# Nanobody swaps against a cupin domain

A tryptophan stood out among the strands at this site, which also held a tyrosine, a second tryptophan and several charged residues, with loops on either side. The target was an (S)-ureidoglycine aminohydrolase cupin domain-containing protein from Burkholderiales, possibly a single domain of it. All structures and binding effects described here were computed, and none was checked by experiment.

Target sequence: MSIQKLESSSVAPTHTLPDWGAVGLPLGEPVCQLRGQKMVLPLNNQPEVGLWECSPGRFRRQVVSAETMHVLSGDAVFTPDGGAPVALCQGDVYFFPANTTGEWEIRSTMRKVYVLFKQD

Starting nanobody: QVQLQESGGGLVQAGGSLRLSCAASGSTVSLNFVTWYRQAPGKQREWVATMVVGGKTYYASSVEGRFTLSRDNAKNTVYLQMNSLKPEDTAVYYCNLEEDHDSYWGQGTQVTVSS

In silico complex, binder last:
Amino acid sequence: MSIQKLESSSVAPTHTLPDWGAVGLPLGEPVCQLRGQKMVLPLNNQPEVGLWECSPGRFRRQVVSAETMHVLSGDAVFTPDGGAPVALCQGDVYFFPANTTGEWEIRSTMRKVYVLFKQD
Amino acid sequence: QVQLQESGGGLVQAGGSLRLSCAASGSTVSLNFVTWYRQAPGKQREWVATMVVGGKTYYASSVEGRFTLSRDNAKNTVYLQMNSLKPEDTAVYYCNLEEDHDSYWGQGTQVTVSS
């Protein structure tokens, strides 16, 4: 097993990240655009590790796998269904349980490193 | 690898109906976050409808009350029932499956509504 690296994750310019297209369920305009890069791991990419970046806007999201997020830049609010809004701030780490549903408001382009913990 | 295939498009008169299908193959991935988009020539791709986990559905205001999503788990297929079709519904319809940070698209099916 070798050490793997996600190069320049906090400083890479937005335009250098692969385009992942628009969010699935936008809630008006502007429509959030996604960019990101998955780490290539030798054993079926489990857990999945990657970089995710989202332009400003609002959208509805389900988090199927449990996910840990480290916010590298930007700011956003996630409001879980039936719960209070949660602010996501640069520098903090958040854990989203599997099957979390709710709404994102991306206030400034947000970039995160994430780890997805898929069901065994 | 997951593959999505749309079907059910065609030519129909205004006021008519069509049912589109989005079938998954090549994997056992559940169709739990499926979105229909449409794109007319020279226009941007437009969100039409989404089914999320648990079966809750959402519709663009332009189609609400006329279009209905449903799912057949045995066939691993999501349907878009389109009623009261209008010429402005003419487009290529695409289905999209999202799972975590993966996104899968079909090749599209043409719907043409004549006046």

Residues are numbered sequentially along each chain, without an antibody numbering scheme. Each round was compared with the reference, the best design up to that point.

## Round 1: p.Phe33Trp, p.Glu99Ile and p.His101Tyr

With Trp33 in CDR1 and Ile99 and Tyr101 in CDR3, the modelled interface improved. Tyr101 kept the histidine's contacts with target Trp20, Trp52, Tyr114 and Leu116 and its hydrogen bond to Glu67. It added bonds to target Lys112 and, through its backbone, Lys38, suggesting a pocket suited to a long ring with a polar tip.

Trp33 extended the phenylalanine's reach from target Leu25 and Gln62 to Arg60 and Arg61. Binder position 99 had no stable partner before or after. This round could not apportion the credit, and all three swaps entered the reference.

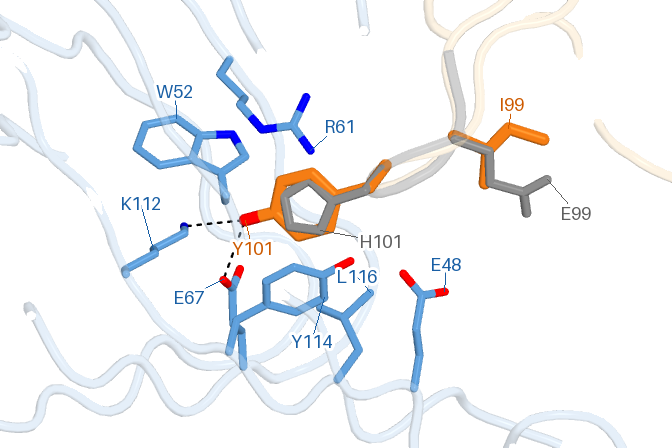
The swaps p.His101Tyr and p.Glu99Ile, with target residues including Trp52, Glu67 and Lys112; old side chains are gray, new ones orange and target residues blue. Only one of the repeated predictions is pictured each time, with dashes for its possible hydrogen bonds; only those that persist from model to model count as bonds in the text.

## Round 2: p.Tyr58Ser, p.Tyr101Phe and p.Asp102Ala

Ser58 in CDR2, combined with Phe101 and Ala102, gave a large predicted loss. The binder could not be placed reliably, leaving its new contacts unknown. The swaps removed a ring that had met target Leu25 and Arg60, the hydroxyl suited to Glu67 and Lys112, and a salt bridge to Lys38. Any of these could have mattered.

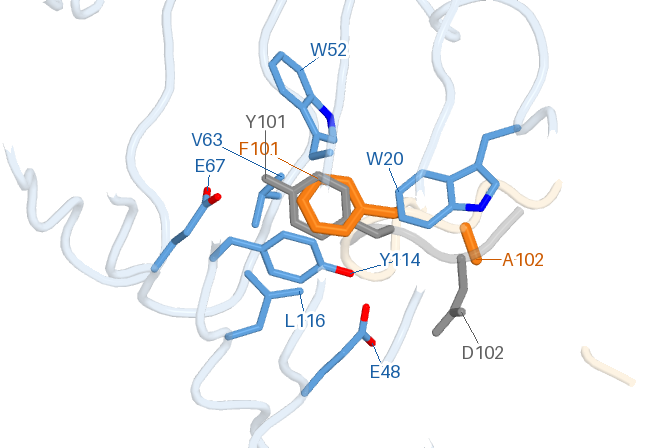
The swaps p.Tyr101Phe and p.Asp102Ala, with target Trp20, Glu48, Trp52 and Glu67.

## Round 3: p.Asp100Asn and p.Tyr101Leu

Placing Asn100 and Leu101 in CDR3 was predicted to be severely damaging. No dependable arrangement of the complex emerged. Asp100 had hydrogen-bonded to target Ser65 and the backbone of Val64 and Ser65, a job its neutral amide may do less well. Leucine, meanwhile, lacked both the ring and the hydroxyl of Tyr101.

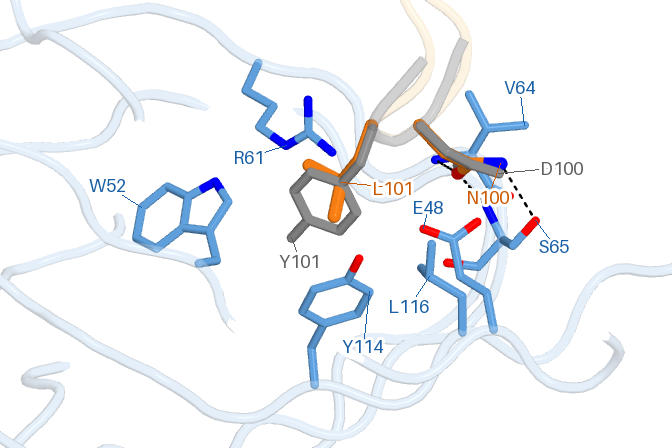
The swaps p.Tyr101Leu and p.Asp100Asn, with target Trp52, Val64, Ser65 and Tyr114.

## Round 4: p.Val53Ser and p.Glu98Asp

Ser53 in CDR2 and Asp98 in CDR3 were predicted to be tolerated, with little net change. Serine traded valine's nonpolar contact with target Gln62 for a hydrogen bond. Glu98 had only grazed target Gly24 and Arg61, so the shorter acid, which had no lasting partner, probably gave up little. Neither swap was kept.

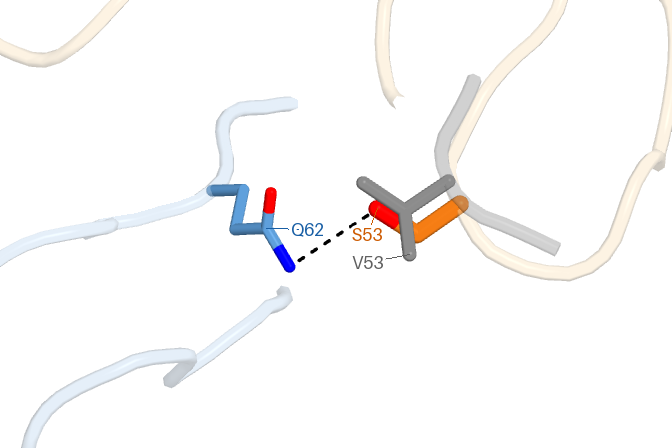
The swap p.Val53Ser, with target Gln62.

## Round 5: p.Glu98Arg

Reversing the charge at binder position 98 brought a predicted gain. Arginine lay against target Gly24, which glutamate had hardly reached, perhaps because its longer chain fitted along the loop better. Binder Trp33 also reached Gly24, and Asp100 and Tyr101 met target Val63. Binder Thr50 lost contact with target Leu25, and Tyr58 with Arg60. Arg98 joined the reference.

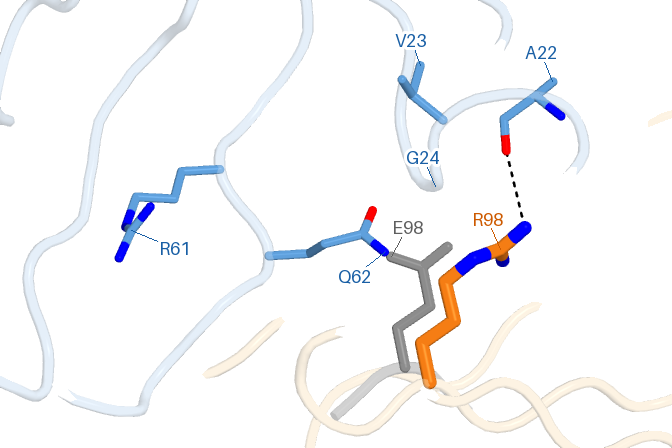
The swap p.Glu98Arg, with target Ala22, Val23, Gly24, Arg61 and Gln62.

## Round 6: p.Trp33Tyr and p.Asp100Glu

With Tyr33 and Glu100, the modelled interface deteriorated sharply. The binder shifted, and the smaller ring retained only target Gln62, giving up Gly24, Leu25, Arg60 and Arg61. Glu100 preserved the hydrogen bonds to target Val64 and Ser65 but left Leu116. The reduced ring coverage was a plausible cause, although the longer acid may have contributed.

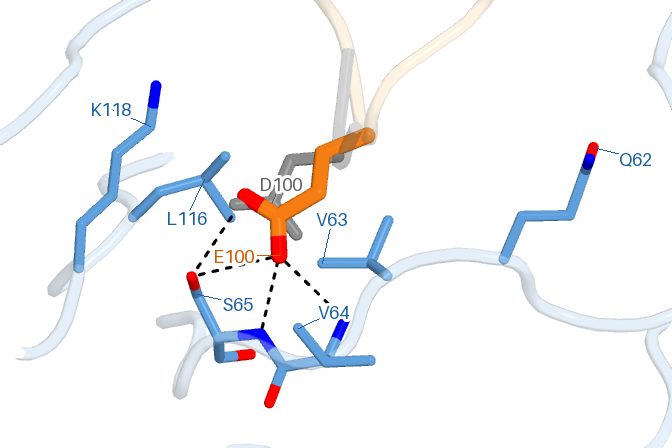
The swap p.Asp100Glu, with target Val63, Val64, Ser65 and Leu116.

## Round 7: p.Tyr58Ser

Serine at binder position 58, this time alone, caused a large predicted loss. Tyr58 had rested against target Leu25, and without it the binding geometry became uncertain. Serine was probably too small to cover that leucine. This swap might therefore have accounted for round 2, which left the cost of Phe101 and Ala102 unresolved.

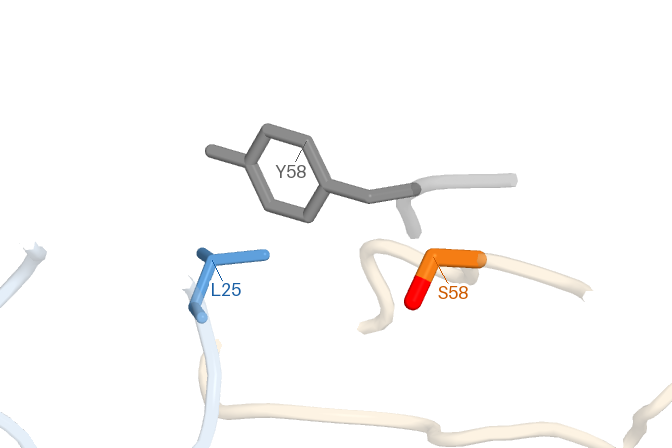
The swap p.Tyr58Ser, with target Leu25.

## Round 8: p.Thr35Gln, p.Arg98Tyr and p.Asp102Asn

Gln35 in CDR1, together with Tyr98 and Asn102, was predicted to be highly damaging. Asp102 had formed salt bridges with target Lys38 and Lys118, whereas asparagine offered only a hydrogen bond to Lys38. Relieving the acid's unfavorable closeness to target Glu48 did not rescue the combination. Tyr98 met target Gln62 instead of Gly24, binder Trp33 also left Gly24, and Gln35 remained as marginal as the threonine.

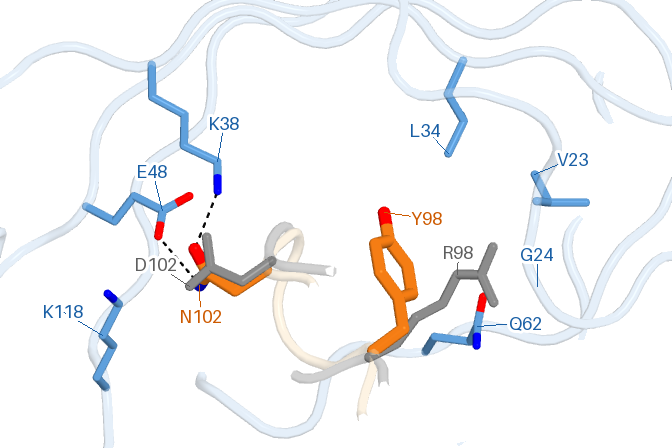
The swaps p.Asp102Asn and p.Arg98Tyr, with target Gly24, Lys38, Glu48, Gln62 and Lys118.

## Round 9: p.Tyr58Phe and p.Asp100Lys

A steep predicted loss followed the introduction of Phe58 and Lys100. The complex was too uncertain for contacts to be read. Phenylalanine preserved the ring that had met target Leu25, but lysine could not accept hydrogen bonds from the Val64 and Ser65 backbone as an acid could. That made Lys100 the likelier cause, though it was not tested alone.

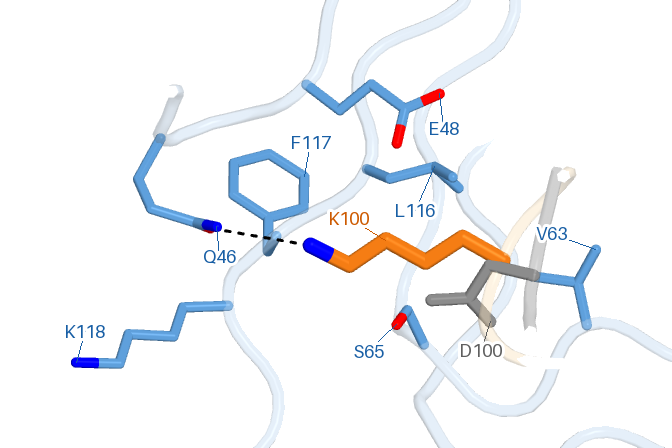
The swap p.Asp100Lys, with target Val63, Ser65, Leu116 and Lys118.

## Round 10: p.Val52Phe

When binder Val52 in CDR2 became phenylalanine, the modelled interface deteriorated greatly. The ring made fuller contact with target Leu25, and binder Thr35 and Tyr37 gained hydrogen bonds to the same loop's backbone. However, binder Trp33 lost target Arg60 and Arg61. The added bulk may have disturbed a more valuable fit next door.

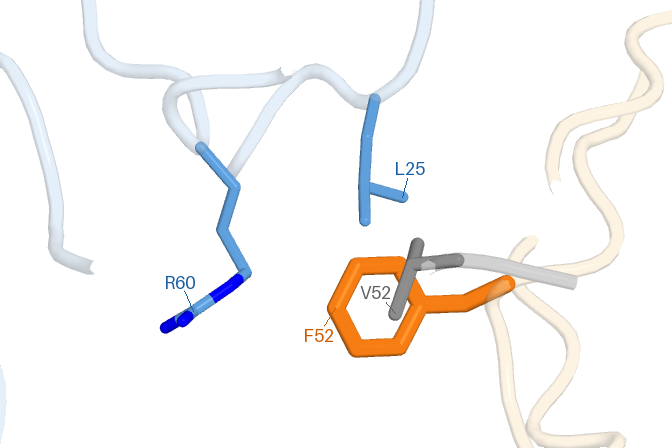
The swap p.Val52Phe, with target Leu25 and Arg60.

## Round 11: p.Thr28Asp and p.Ser103Gln

Asp28 in CDR1 and Gln103 in CDR3 were together predicted to be advantageous. Glutamine reached the backbone of target Trp20 with a hydrogen bond that the shorter serine had not made. Binder Thr35 bonded to the backbone of target Gly24, and framework Tyr37 to that of Ala22, while Trp47 lost target Leu25. Binder position 28 stayed out of steady contact, so Gln103 offered the more visible explanation, without being isolated. Both swaps were carried forward.

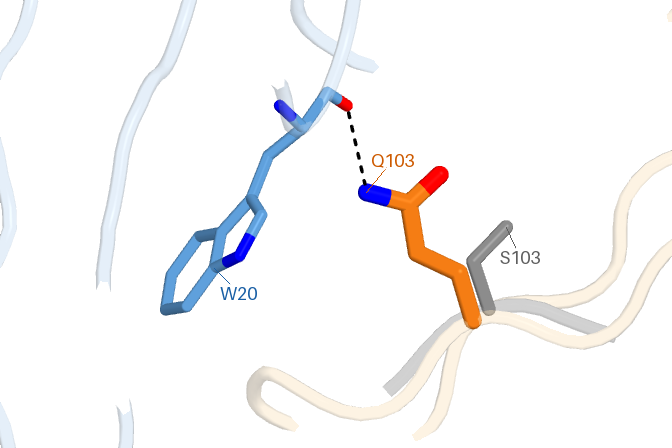
The swap p.Ser103Gln, with target Trp20.

## Round 12: p.Trp33Asp, p.Tyr58Phe and p.Asp100Glu

The combination of Asp33, Phe58 and Glu100 produced a large predicted loss. Aspartate hydrogen-bonded to target Gln62 but abandoned Leu25, Arg60 and Arg61, suggesting that an opposite charge was no substitute for a broad ring beside those arginines. Phe58 still met target Leu25. Glu100 again kept its hydrogen bonds while losing target Leu116.

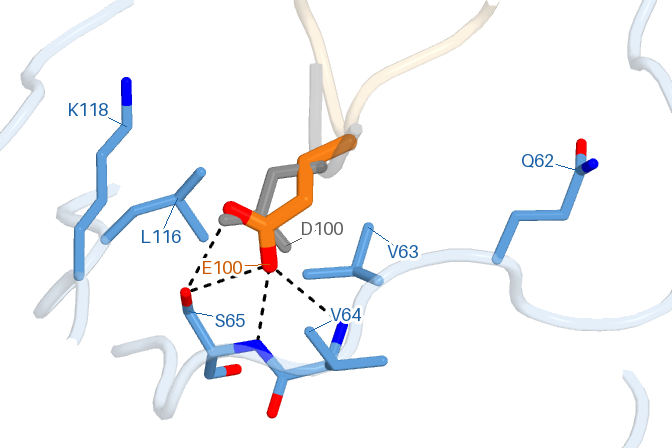
The swap p.Asp100Glu, with target Val63, Val64, Ser65 and Leu116.

## Round 13: p.Trp33Phe

Restoring phenylalanine at binder position 33 was predicted to be very damaging. Like tyrosine earlier, it reached only target Gln62, losing Leu25, Arg60 and Arg61. This lone swap showed that Trp33 mattered in the reference, probably because its double ring could span both target loops.

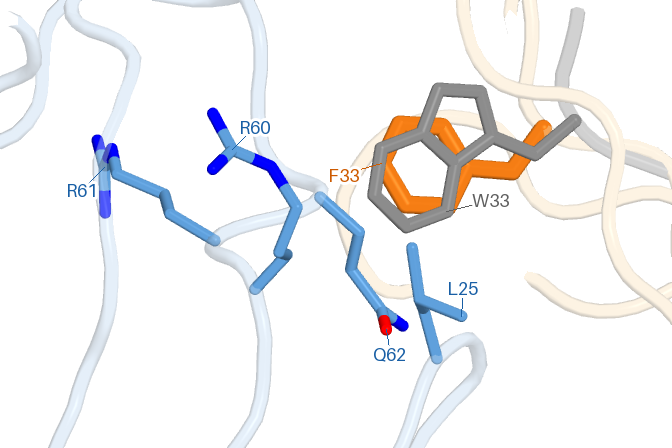
The swap p.Trp33Phe, with target Leu25, Arg60, Arg61 and Gln62.

## Round 14: p.Tyr101Met

Methionine at binder position 101 made the modelled interface deteriorate markedly. It still touched target Trp20, Trp52 and Tyr114, but lost Val63, Leu116 and the hydrogen bonds to Lys38, Glu67 and Lys112. A flexible, nonpolar chain apparently satisfied the pocket's aromatic lining while leaving its charged residues unserved.

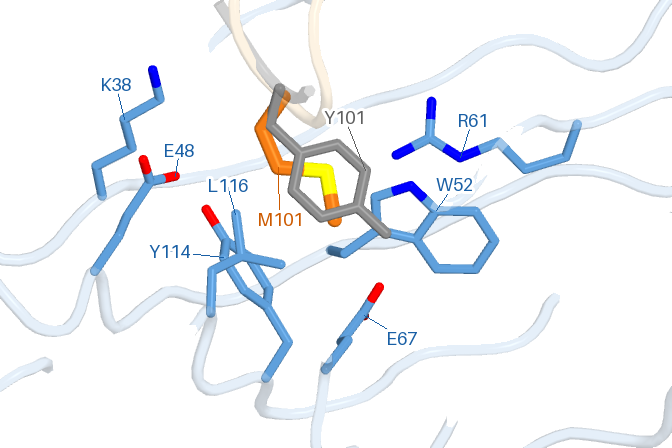
The swap p.Tyr101Met, with target Lys38, Trp52, Glu67, Tyr114 and Leu116.

## Round 15: p.Val52Tyr, p.Tyr101Ile and p.Asp102Asn

Giving the binder Tyr52, Ile101 and Asn102 led to a heavy predicted loss. No trustworthy placement was found. The swaps put bulk near target Leu25, removed the tyrosine bonded to Glu67 and Lys112, and neutralized the partner of Lys38. Each echoed an earlier setback, but their shares could not be separated.

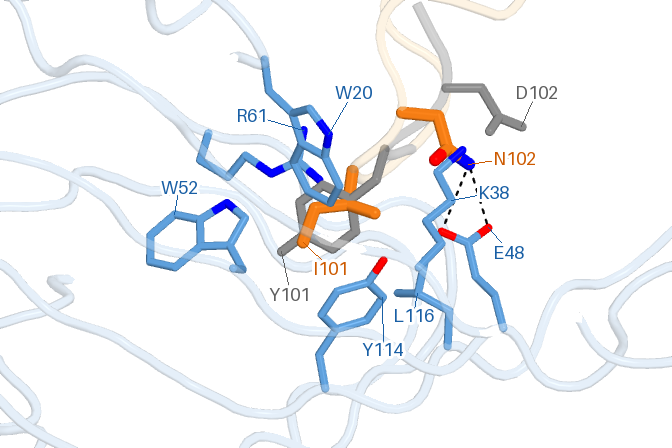
The swaps p.Tyr101Ile and p.Asp102Asn, with target Trp20, Lys38, Trp52 and Tyr114.

## Round 16: p.Tyr101His

Returning binder position 101 to histidine was predicted to be strongly damaging. Histidine retained the hydrogen bonds to target Glu67 and Lys38 and still met Trp20, Tyr114 and Leu116, but it missed Trp52, Val63 and Lys112. A polar ring was therefore insufficient, and tyrosine's extra length seemed to count.

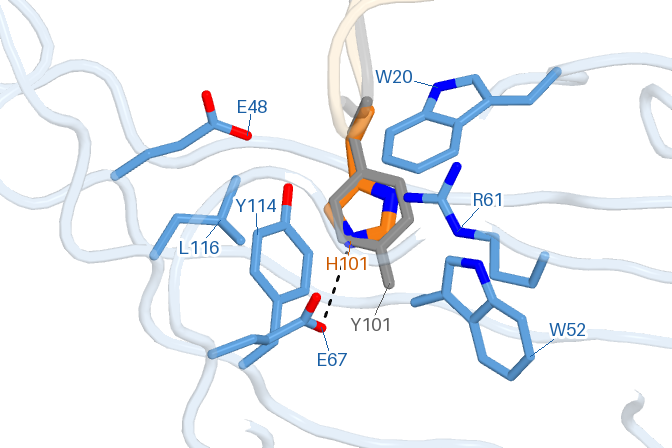
The swap p.Tyr101His, with target Trp20, Trp52, Glu67, Tyr114 and Leu116.

## Round 17: p.Thr35Phe, p.Asp100Ser and p.Asp102Thr

With Phe35, Ser100 and Thr102 in place, the modelled interface deteriorated badly. Phe35 lay against target Gly24 without threonine's hydrogen bond, and binder Tyr37 lost its bonds to target Ala22 and Val23. Ser100 made only a backbone bond to target Arg61, releasing Val64 and Ser65. Thr102 reduced the salt bridge with target Lys38 to a hydrogen bond. The damage may have been spread across all these sites.

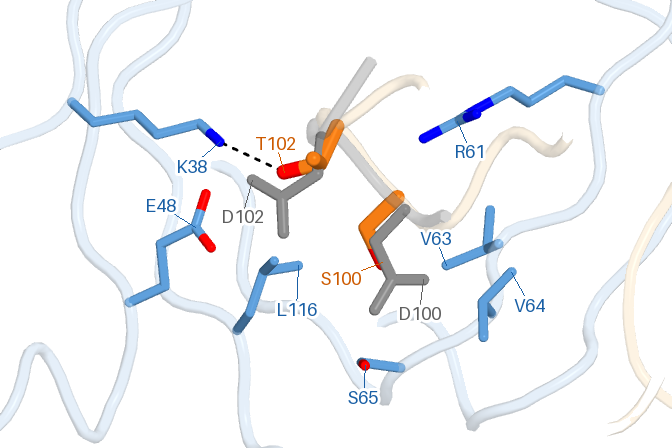
The swaps p.Asp100Ser and p.Asp102Thr, with target Lys38, Arg61, Val64 and Ser65.

## Round 18: p.Tyr58Ile and p.Asp102Glu

Ile58 paired with Glu102 gave a large predicted loss. Their own contacts did not explain it: isoleucine still met target Leu25, and glutamate still paired with Lys38 near Glu48. Elsewhere, binder Thr35, Tyr37 and Trp47 lost hydrogen bonds to the backbone of target Val23 and Gly24, hinting at poorer seating along that loop.

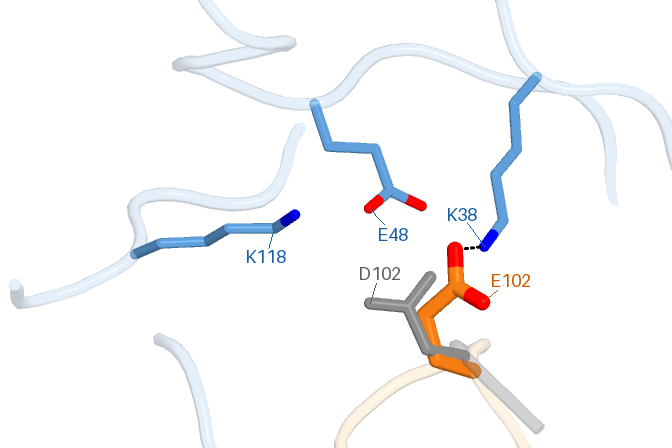
The swap p.Asp102Glu, with target Lys38, Glu48 and Lys118.

## The resulting design

The best design came from round 11 and carried p.Thr28Asp, p.Phe33Trp, p.Glu98Arg, p.Glu99Ile, p.His101Tyr and p.Ser103Gln. It showed a large predicted gain over the start, and its interface was modelled with confidence.

Final nanobody: QVQLQESGGGLVQAGGSLRLSCAASGSDVSLNWVTWYRQAPGKQREWVATMVVGGKTYYASSVEGRFTLSRDNAKNTVYLQMNSLKPEDTAVYYCNLRIDYDQYWGQGTQVTVSS

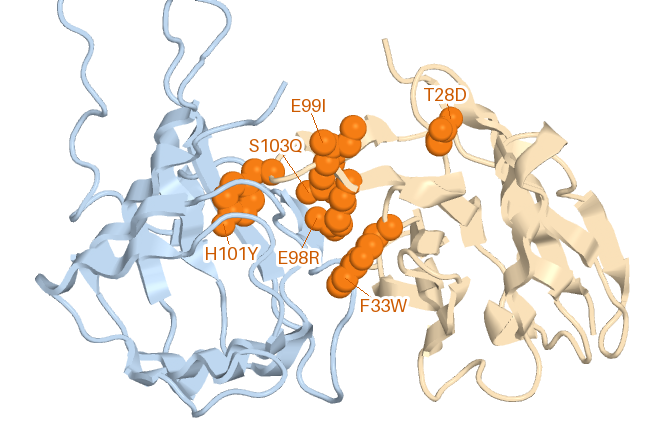
The whole final complex, with the target pale blue, the binder pale orange and side chains that differ from the start as orange spheres.

## What the predictions favored at this site

The strongest evidence favored two binder aromatics. Tyrosine at 101 filled the pocket lined by target Trp20, Trp52, Tyr114 and Leu116 while bonding to Glu67 and Lys112. Tryptophan at 33 spanned target Leu25 and Arg60 to Gln62. Binder Tyr58 also covered Leu25, and arginine at 98 outperformed glutamate beside target Gly24.

The predictions further favored keeping binder Asp100 against target Val64 and Ser65, and Asp102 opposite Lys38, although neither was changed alone. Binder Thr35, Tyr37, Trp47, Thr50 and Arg98 hydrogen-bonded to the target backbone from Ala22 to Gly24, and Gln103 extended this to Trp20. Any contribution from binder Asp28 or Ile99 remained unexplained.

The binder changes to avoid were smaller rings at 33, shorter or non-aromatic side chains at 101, serine at 58 and a bulky ring at 52.